# Mutating a minibinder against a Lactobacillus substrate-binding domain

The binder covers an exposed β-strand edge and the largely hydrophobic surface beside it, bordered by helices and loops. This surface belongs to a substrate-binding domain-containing protein from Lactobacillus, of which the sequence below may be a single domain.

Target: MENYDHRTMVARLKQGFCDVILTGPESIDSGITLTYDKLLEGRFYAVCSKNYCYMGNSPVTMKDLSKERLIFLDNSWCLPKQNSLQNALSRDLASLDYAVANNMADYTQMISAGLGIGICADFVVDPSDDQLELFPLEKEVTDEIGIVTLKDRKSPAADFIAWVKERRLPATHPVTK

Starting 63-residue minibinder: PKRLKVKFIDEPLAKYFEEGGLKPFLKDLKKFEKESGIPVFVDIQGKWLSLKEVFEFIKKRNN

Backbone model:
Amino acid sequence: MENYDHRTMVARLKQGFCDVILTGPESIDSGITLTYDKLLEGRFYAVCSKNYCYMGNSPVTMKDLSKERLIFLDNSWCLPKQNSLQNALSRDLASLDYAVANNMADYTQMISAGLGIGICADFVVDPSDDQLELFPLEKEVTDEIGIVTLKDRKSPAADFIAWVKERRLPATHPVTK
Amino acid sequence: PKRLKVKFIDEPLAKYFEEGGLKPFLKDLKKFEKESGIPVFVDIQGKWLSLKEVFEFIKKRNN
Repeated sequence: MENYDHRTMVARLKQGFCDVILTGPESIDSGITLTYDKLLEGRFYAVCSKNYCYMGNSPVTMKDLSKERLIFLDNSWCLPKQNSLQNALSRDLASLDYAVANNMADYTQMISAGLGIGICADFVVDPSDDQLELFPLEKEVTDEIGIVTLKDRKSPAADFIAWVKERRLPATHPVTK
Repeated sequence: PKRLKVKFIDEPLAKYFEEGGLKPFLKDLKKFEKESGIPVFVDIQGKWLSLKEVFEFIKKRNN
């Protein structure tokens, strides 16, 4: 199985095997040698098929989840926030009923087949799949993915980042600084 | 001479980003390639694909 946790991807970037990686901000080594430019953000939901027939509360609490069958994505495929959430669930709920998907394709297929509830960011979910239901979590959790490059390196990556920033106006307030 | 080599977290996530985020990013890469003249390659399943090949790969997975 080829997996690329964020540490492996950062190592490959530092070794010059690639110029740009897409990963989460937690992959950045203090920011001294790397830069991060946010690309997209997602909010976490409890995601299941209509065929699973979730009948619990919304927003969904950890107690609600303890009564359900969960589908975890193997931690080698998870972004850090998803992995942390799955670890907290398995630590805090001693009799948790869950299955582990070995990769993202199996993960989404198991959820779509109605085999259980996945806890994931909405950017993992196919928005055109009308058989999926997304239930907000009581505790708001978000994750983001950004463009990670080597800091202060003259490279095509720097040219690309400059190109992107010229086309993306800052929308946050305050704008400065 | 210069090339932009891009690597994603993993290959399966690329499928789901197509609908919500990755496809706009890939279109930005394609426009960047055209405007800058810097060829772009993406690592898919351990292989460096051109952007044309990446879009063909995505189409095949959706069919």

All structures and binding outcomes here are computational estimates, and none has been measured.

At the start, the binder's first strand pairs with target D19, V20 and L22. Its first helix meets target M104, T108 and F123, and its second lies across target F160 and W163. Each variant is made from the best design so far and compared with it.

## The second helix

What happens when binder F32, in the second helix, becomes a smaller hydrophobic residue, F32→V?

Prediction: Predicted binding is about unchanged, and F32 stays. Valine still rests against target F160 and W163 but no longer reaches D159, and the pose shifts. A full aromatic ring appears unnecessary here.

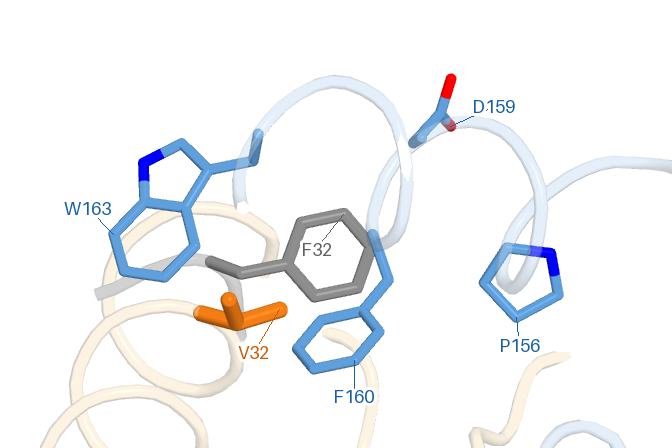
F32→V with target P156, D159, F160 and W163, showing the old side chain in gray, the new one in orange and target residues in blue. Throughout, dashed lines are the polar contacts of just the one model drawn; the text goes by what most predictions agree on, which may be fewer bonds.

One turn earlier in that helix, what does D28→I do?

Prediction: Predicted affinity rises sharply, and the mutation is carried forward. Aspartate touches target W163 and forms a salt bridge with R168. Isoleucine gives up the bridge but, as the binder shifts, nestles among target L39, L40, W163 and P170. This nonpolar cluster probably suits a branched hydrocarbon better than a carboxylate, which is costly to withdraw from water.

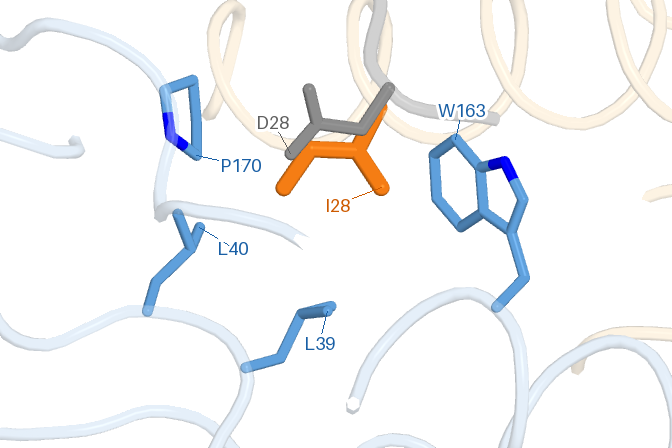
D28→I with target L39, L40, W163 and P170, the old binder overlaid on the new pose.

## The paired strand and its surroundings

How does D10→Q, in the loop after the binder's first strand, affect the interface?

Prediction: The modelled interface is about as good as before, so D10 remains. Aspartate only grazes target L22, T23 and L79, whereas glutamine hydrogen-bonds to E26 and S27. Meanwhile binder Y16 loses its hold on target W77 and L79, which may cancel any gain.

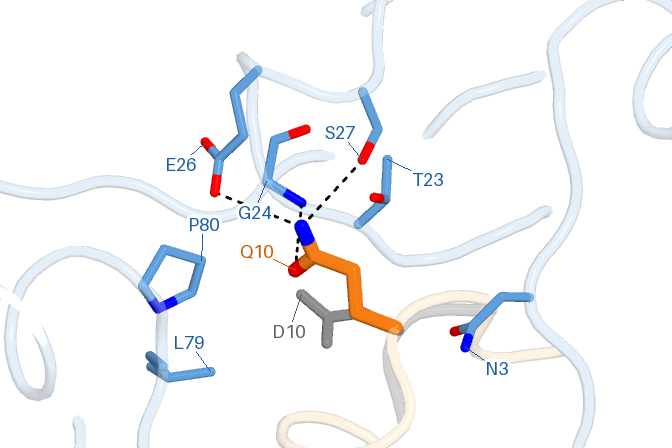
D10→Q with target T23, E26, S27 and L79.

Within the first strand, what follows from K5→L?

Prediction: Predicted affinity holds level, and lysine is retained. Leucine loses a hydrogen bond to the backbone of target G16 but preserves contact with C18 and backbone pairing with D19 and V20. This position seems to work mainly through its backbone.

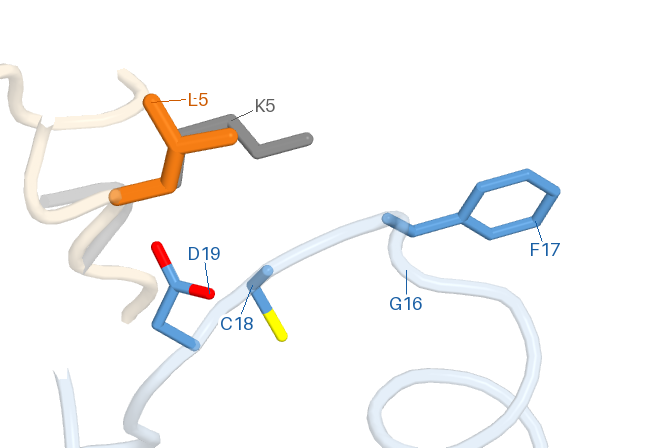
K5→L with target G16, F17, C18 and D19.

What if the second helix takes a polar side chain, F32→N?

Prediction: There is little change in predicted binding, and F32 stays. Like valine, asparagine keeps target F160 and W163 and loses D159. The site evidently tolerates a small amide too.

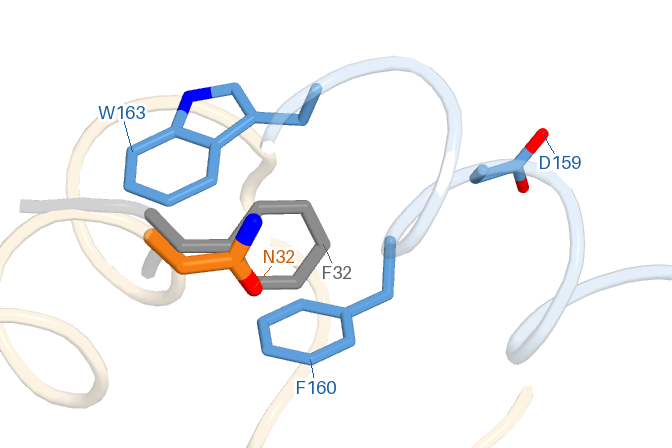
F32→N with target D159, F160 and W163.

How does the loop respond to a large ring, D10→W?

Prediction: Predicted affinity is much the same, and the mutation is dropped. Where aspartate makes only glancing contact, tryptophan lies against target G24, C78, L79 and P80. Binder L13 loses target L79, however, so the ring may be redistributing packing more than adding to it.

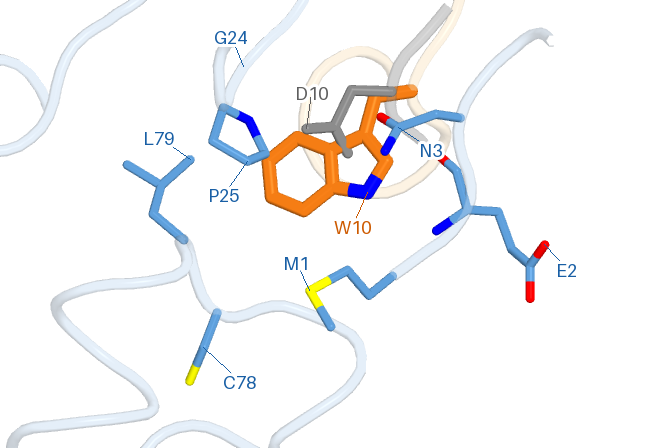
D10→W with target G24, P25, C78 and L79.

What does E35→W do, farther along the second helix?

Prediction: It leaves predicted binding essentially unchanged, and E35 remains. Glutamate both touches and hydrogen-bonds to target W163, while tryptophan keeps only the packing. Placing ring against ring brings no evident advantage.

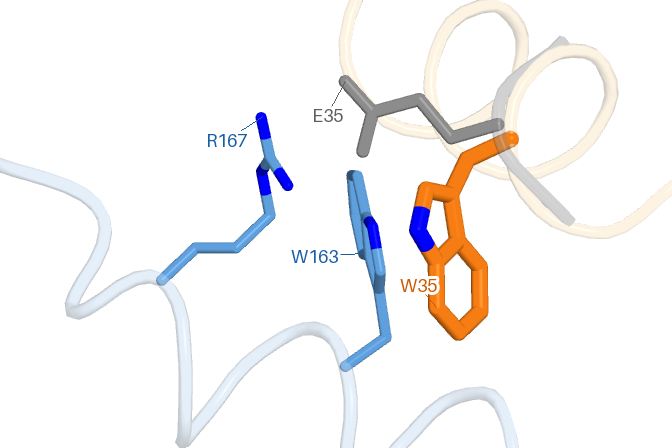
E35→W with target W163 and R167.

What comes of lengthening a side chain in the first strand, V6→M?

Prediction: The modelled interface neither improves nor deteriorates appreciably, so valine stays. Valine contacts target V20, and flexible methionine also reaches L22 and F160. Binder Y16 loses target W77 at the same time, possibly offsetting the extra reach.

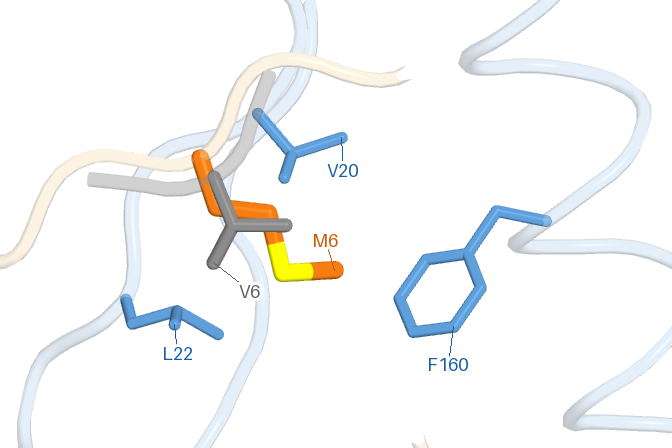
V6→M with target V20, L22 and F160.

Just past that strand, what happens when I9→G removes a side chain?

Prediction: Predicted binding is improved, making this the best design so far. Isoleucine leans on target Y4 and I21, whereas glycine forms backbone hydrogen bonds with target Y4 and L22. Along the strand, binder L4 gains target V20, and binder K5 bonds to the backbone of target F17. Glycine's small size and conformational freedom may let the two backbones settle together.

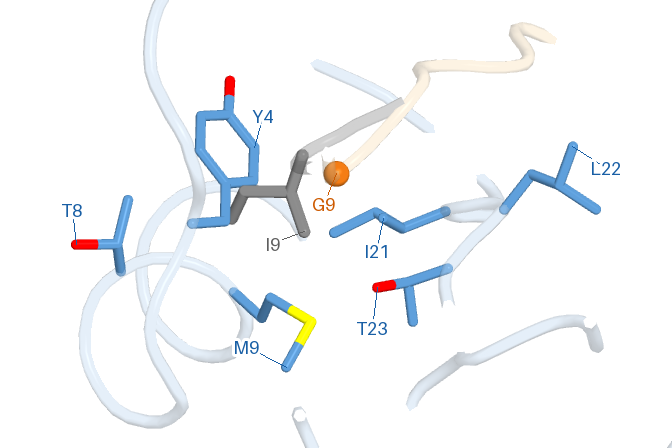
I9→G with target Y4, I21, L22 and T23.

## The helices and adjoining loops

What is the joint effect of P12→L and K15→G in the binder's first helix?

Prediction: The modelled interface deteriorates severely, and both mutations are discarded. Proline sits against target W77, C78 and L79, and lysine also lies on W77. The variant adopts a different pose, with leucine merely brushing target D19 and P156, and glycine near C18 and V20. Lost packing around target W77, or a helix loosened by glycine, could be responsible, but the two mutations cannot be separated.

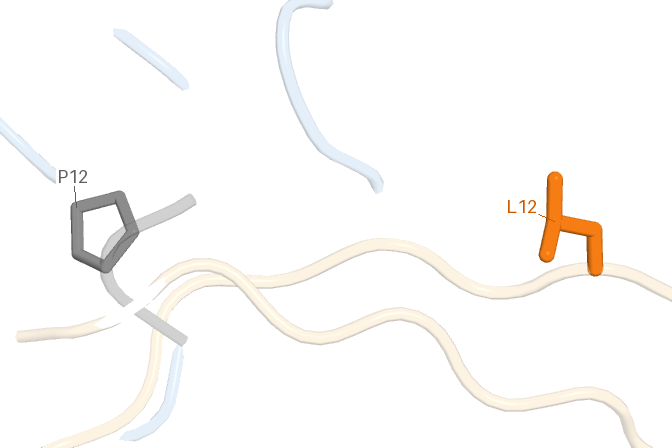
P12→L, with the old binder overlaid on the new pose and no target residue near enough to draw.

What about K2→N in the N-terminal loop together with E11→W in the first helix?

Prediction: Predicted affinity hardly moves, and neither is kept. Asparagine hydrogen-bonds to target S155, which lysine only skims in this model. Tryptophan reproduces glutamate's contact with target M1 and its backbone hydrogen bond to N3, so the larger side chain finds no new partner.

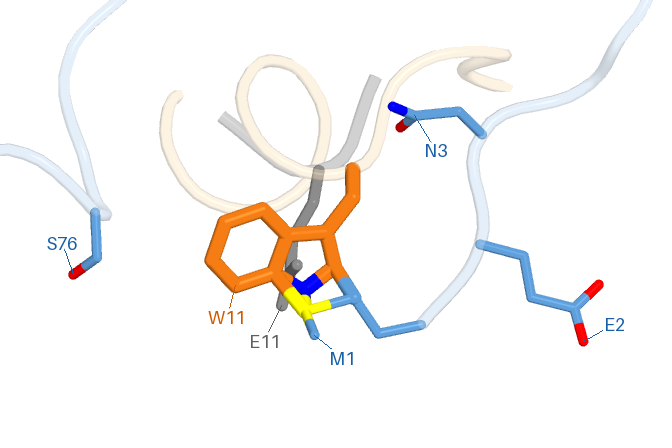
E11→W with target M1, E2, N3 and S76.

How does the design fare with G21→N between the helices and F25→V in the second helix?

Prediction: Predicted affinity rises, and both mutations are carried forward. Glycine scarcely reaches target F123 and V124, while asparagine contacts M104. Valine keeps phenylalanine's contact with target L39 but releases target L22, which binder V6 now touches. Binder L22 also gains target I145. The smaller side chain may allow its neighbours to repack, though the credit belongs to the pair.

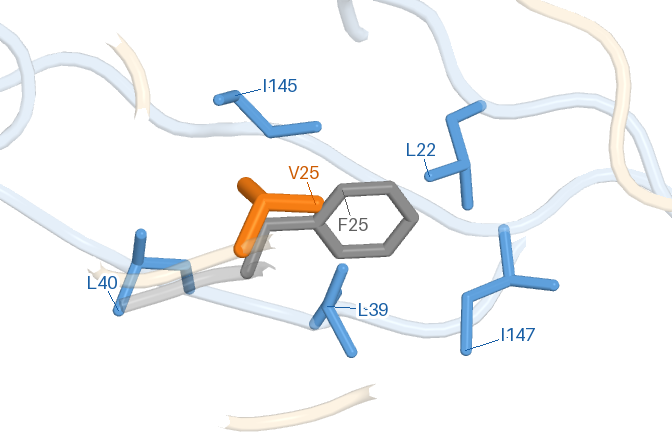
F25→V with target L22, L39, L40, I145 and I147.

What results from combining F8→Y in the first strand with N21→M between the helices?

Prediction: Predicted binding stays about level, so F8 and N21 remain. Either ring rests on target L22, and methionine keeps target M104 while adding T108. This suggests that an amide is not specifically required at binder position 21.

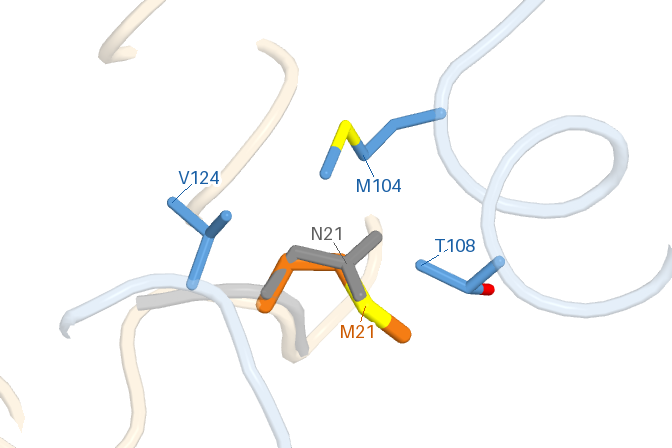
N21→M with target M104, T108 and V124.

## The N-terminal loop and the second helix

What does K2→M do in the binder's N-terminal loop?

Prediction: Predicted affinity falls steeply, and lysine stays. In the best design so far, lysine now hydrogen-bonds to target S155, lies against P156 and forms a salt bridge with D159. With methionine the binder docks differently, placing this residue against target W77. The lost polar contacts are a tempting explanation, but one substitution cannot establish it.

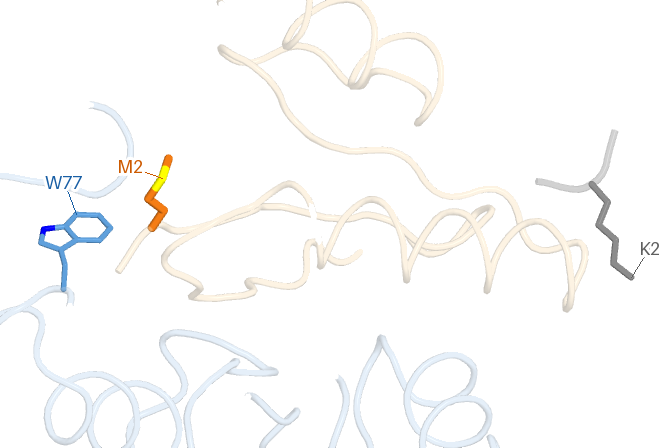
K2→M with target W77, the old binder overlaid on the new pose.

How does the second helix respond to a larger ring, F32→W?

Prediction: The modelled interface is comparable, and F32 is retained. Tryptophan meets the same target residues, D159, F160 and W163. Together with valine and asparagine, it marks this position as permissive.

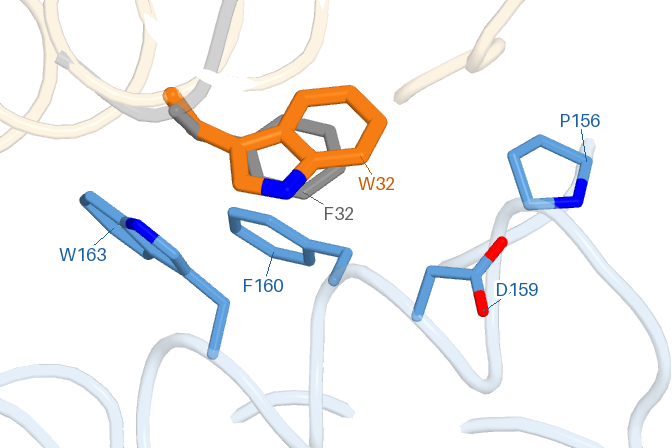
F32→W with target P156, D159, F160 and W163.

What follows from L29→Y in the second helix plus I38→F in the loop beyond it?

Prediction: Predicted binding is roughly unchanged, and the pair is set aside. Tyrosine trades leucine's contact with target F160 for target L22, while phenylalanine touches target P156 and D159 just as isoleucine does. The added bulk appears mostly to rearrange contacts.

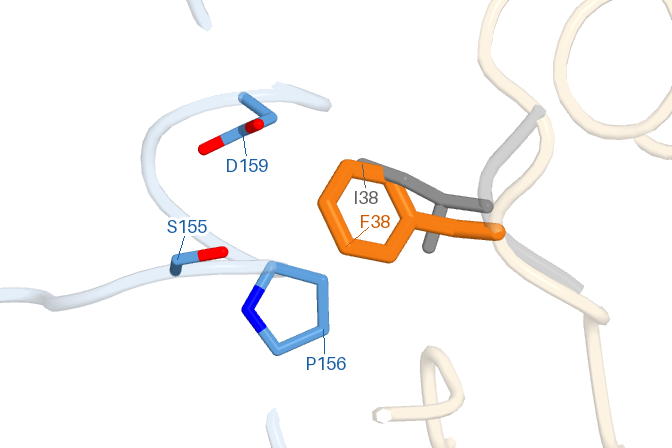
I38→F with target S155, P156 and D159.

What happens when K2→A shortens the lysine in the N-terminal loop to a methyl group?

Prediction: Predicted affinity is about the same, and K2 remains. Alanine keeps target P156 but loses both the S155 hydrogen bond and the D159 salt bridge. Those bonds therefore look dispensable, and their loss does not explain the methionine result.

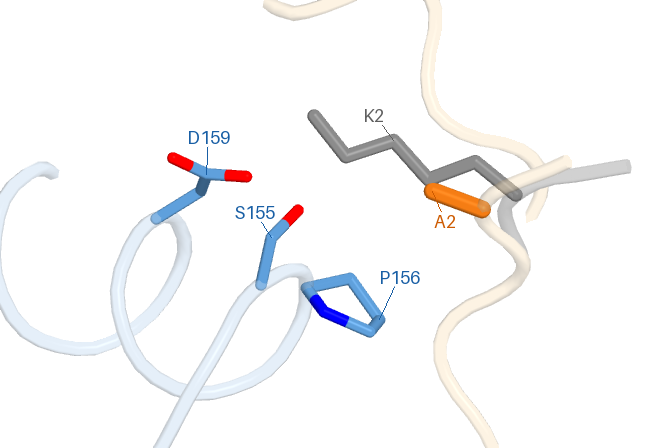
K2→A with target S155, P156 and D159.

## The whole interface

The best design overall carries I9→G, G21→N, F25→V and D28→I. Its predicted binding is greatly improved over the start, and its interface is modelled with confidence.

Final sequence: PKRLKVKFGDEPLAKYFEEGNLKPVLKILKKFEKESGIPVFVDIQGKWLSLKEVFEFIKKRNN

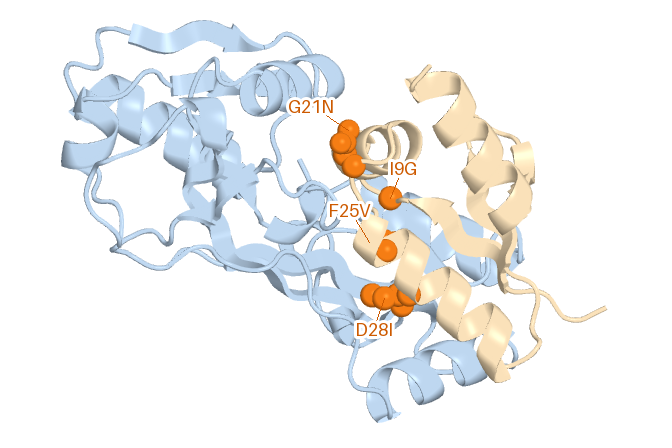
The final complex, with the target in pale blue, the binder in pale orange and side chains that differ from the start as orange spheres.

The predictions favor a binder that pairs with the target's exposed strand and covers the neighbouring surface with nonpolar side chains. Binder positions 5, 7 and 9 supply backbone hydrogen bonds to target D19, V20 and L22, with glycine preferred over isoleucine at 9. The clearest gain comes from a branched hydrophobic residue in place of an acid at binder position 28, facing target L39, L40, W163 and P170. A compact valine at binder position 25 is favored in combination with a residue at 21 that reaches target M104.

Binder P12, K15 and Y16 cover target W77, and the predictions argue against replacing the first two together with leucine and glycine. They also disfavor methionine at binder position 2, although alanine is tolerated. Binder position 32 accepts small, polar or aromatic side chains, and extra bulk at 6, 10 or 35 brings no predicted gain in affinity.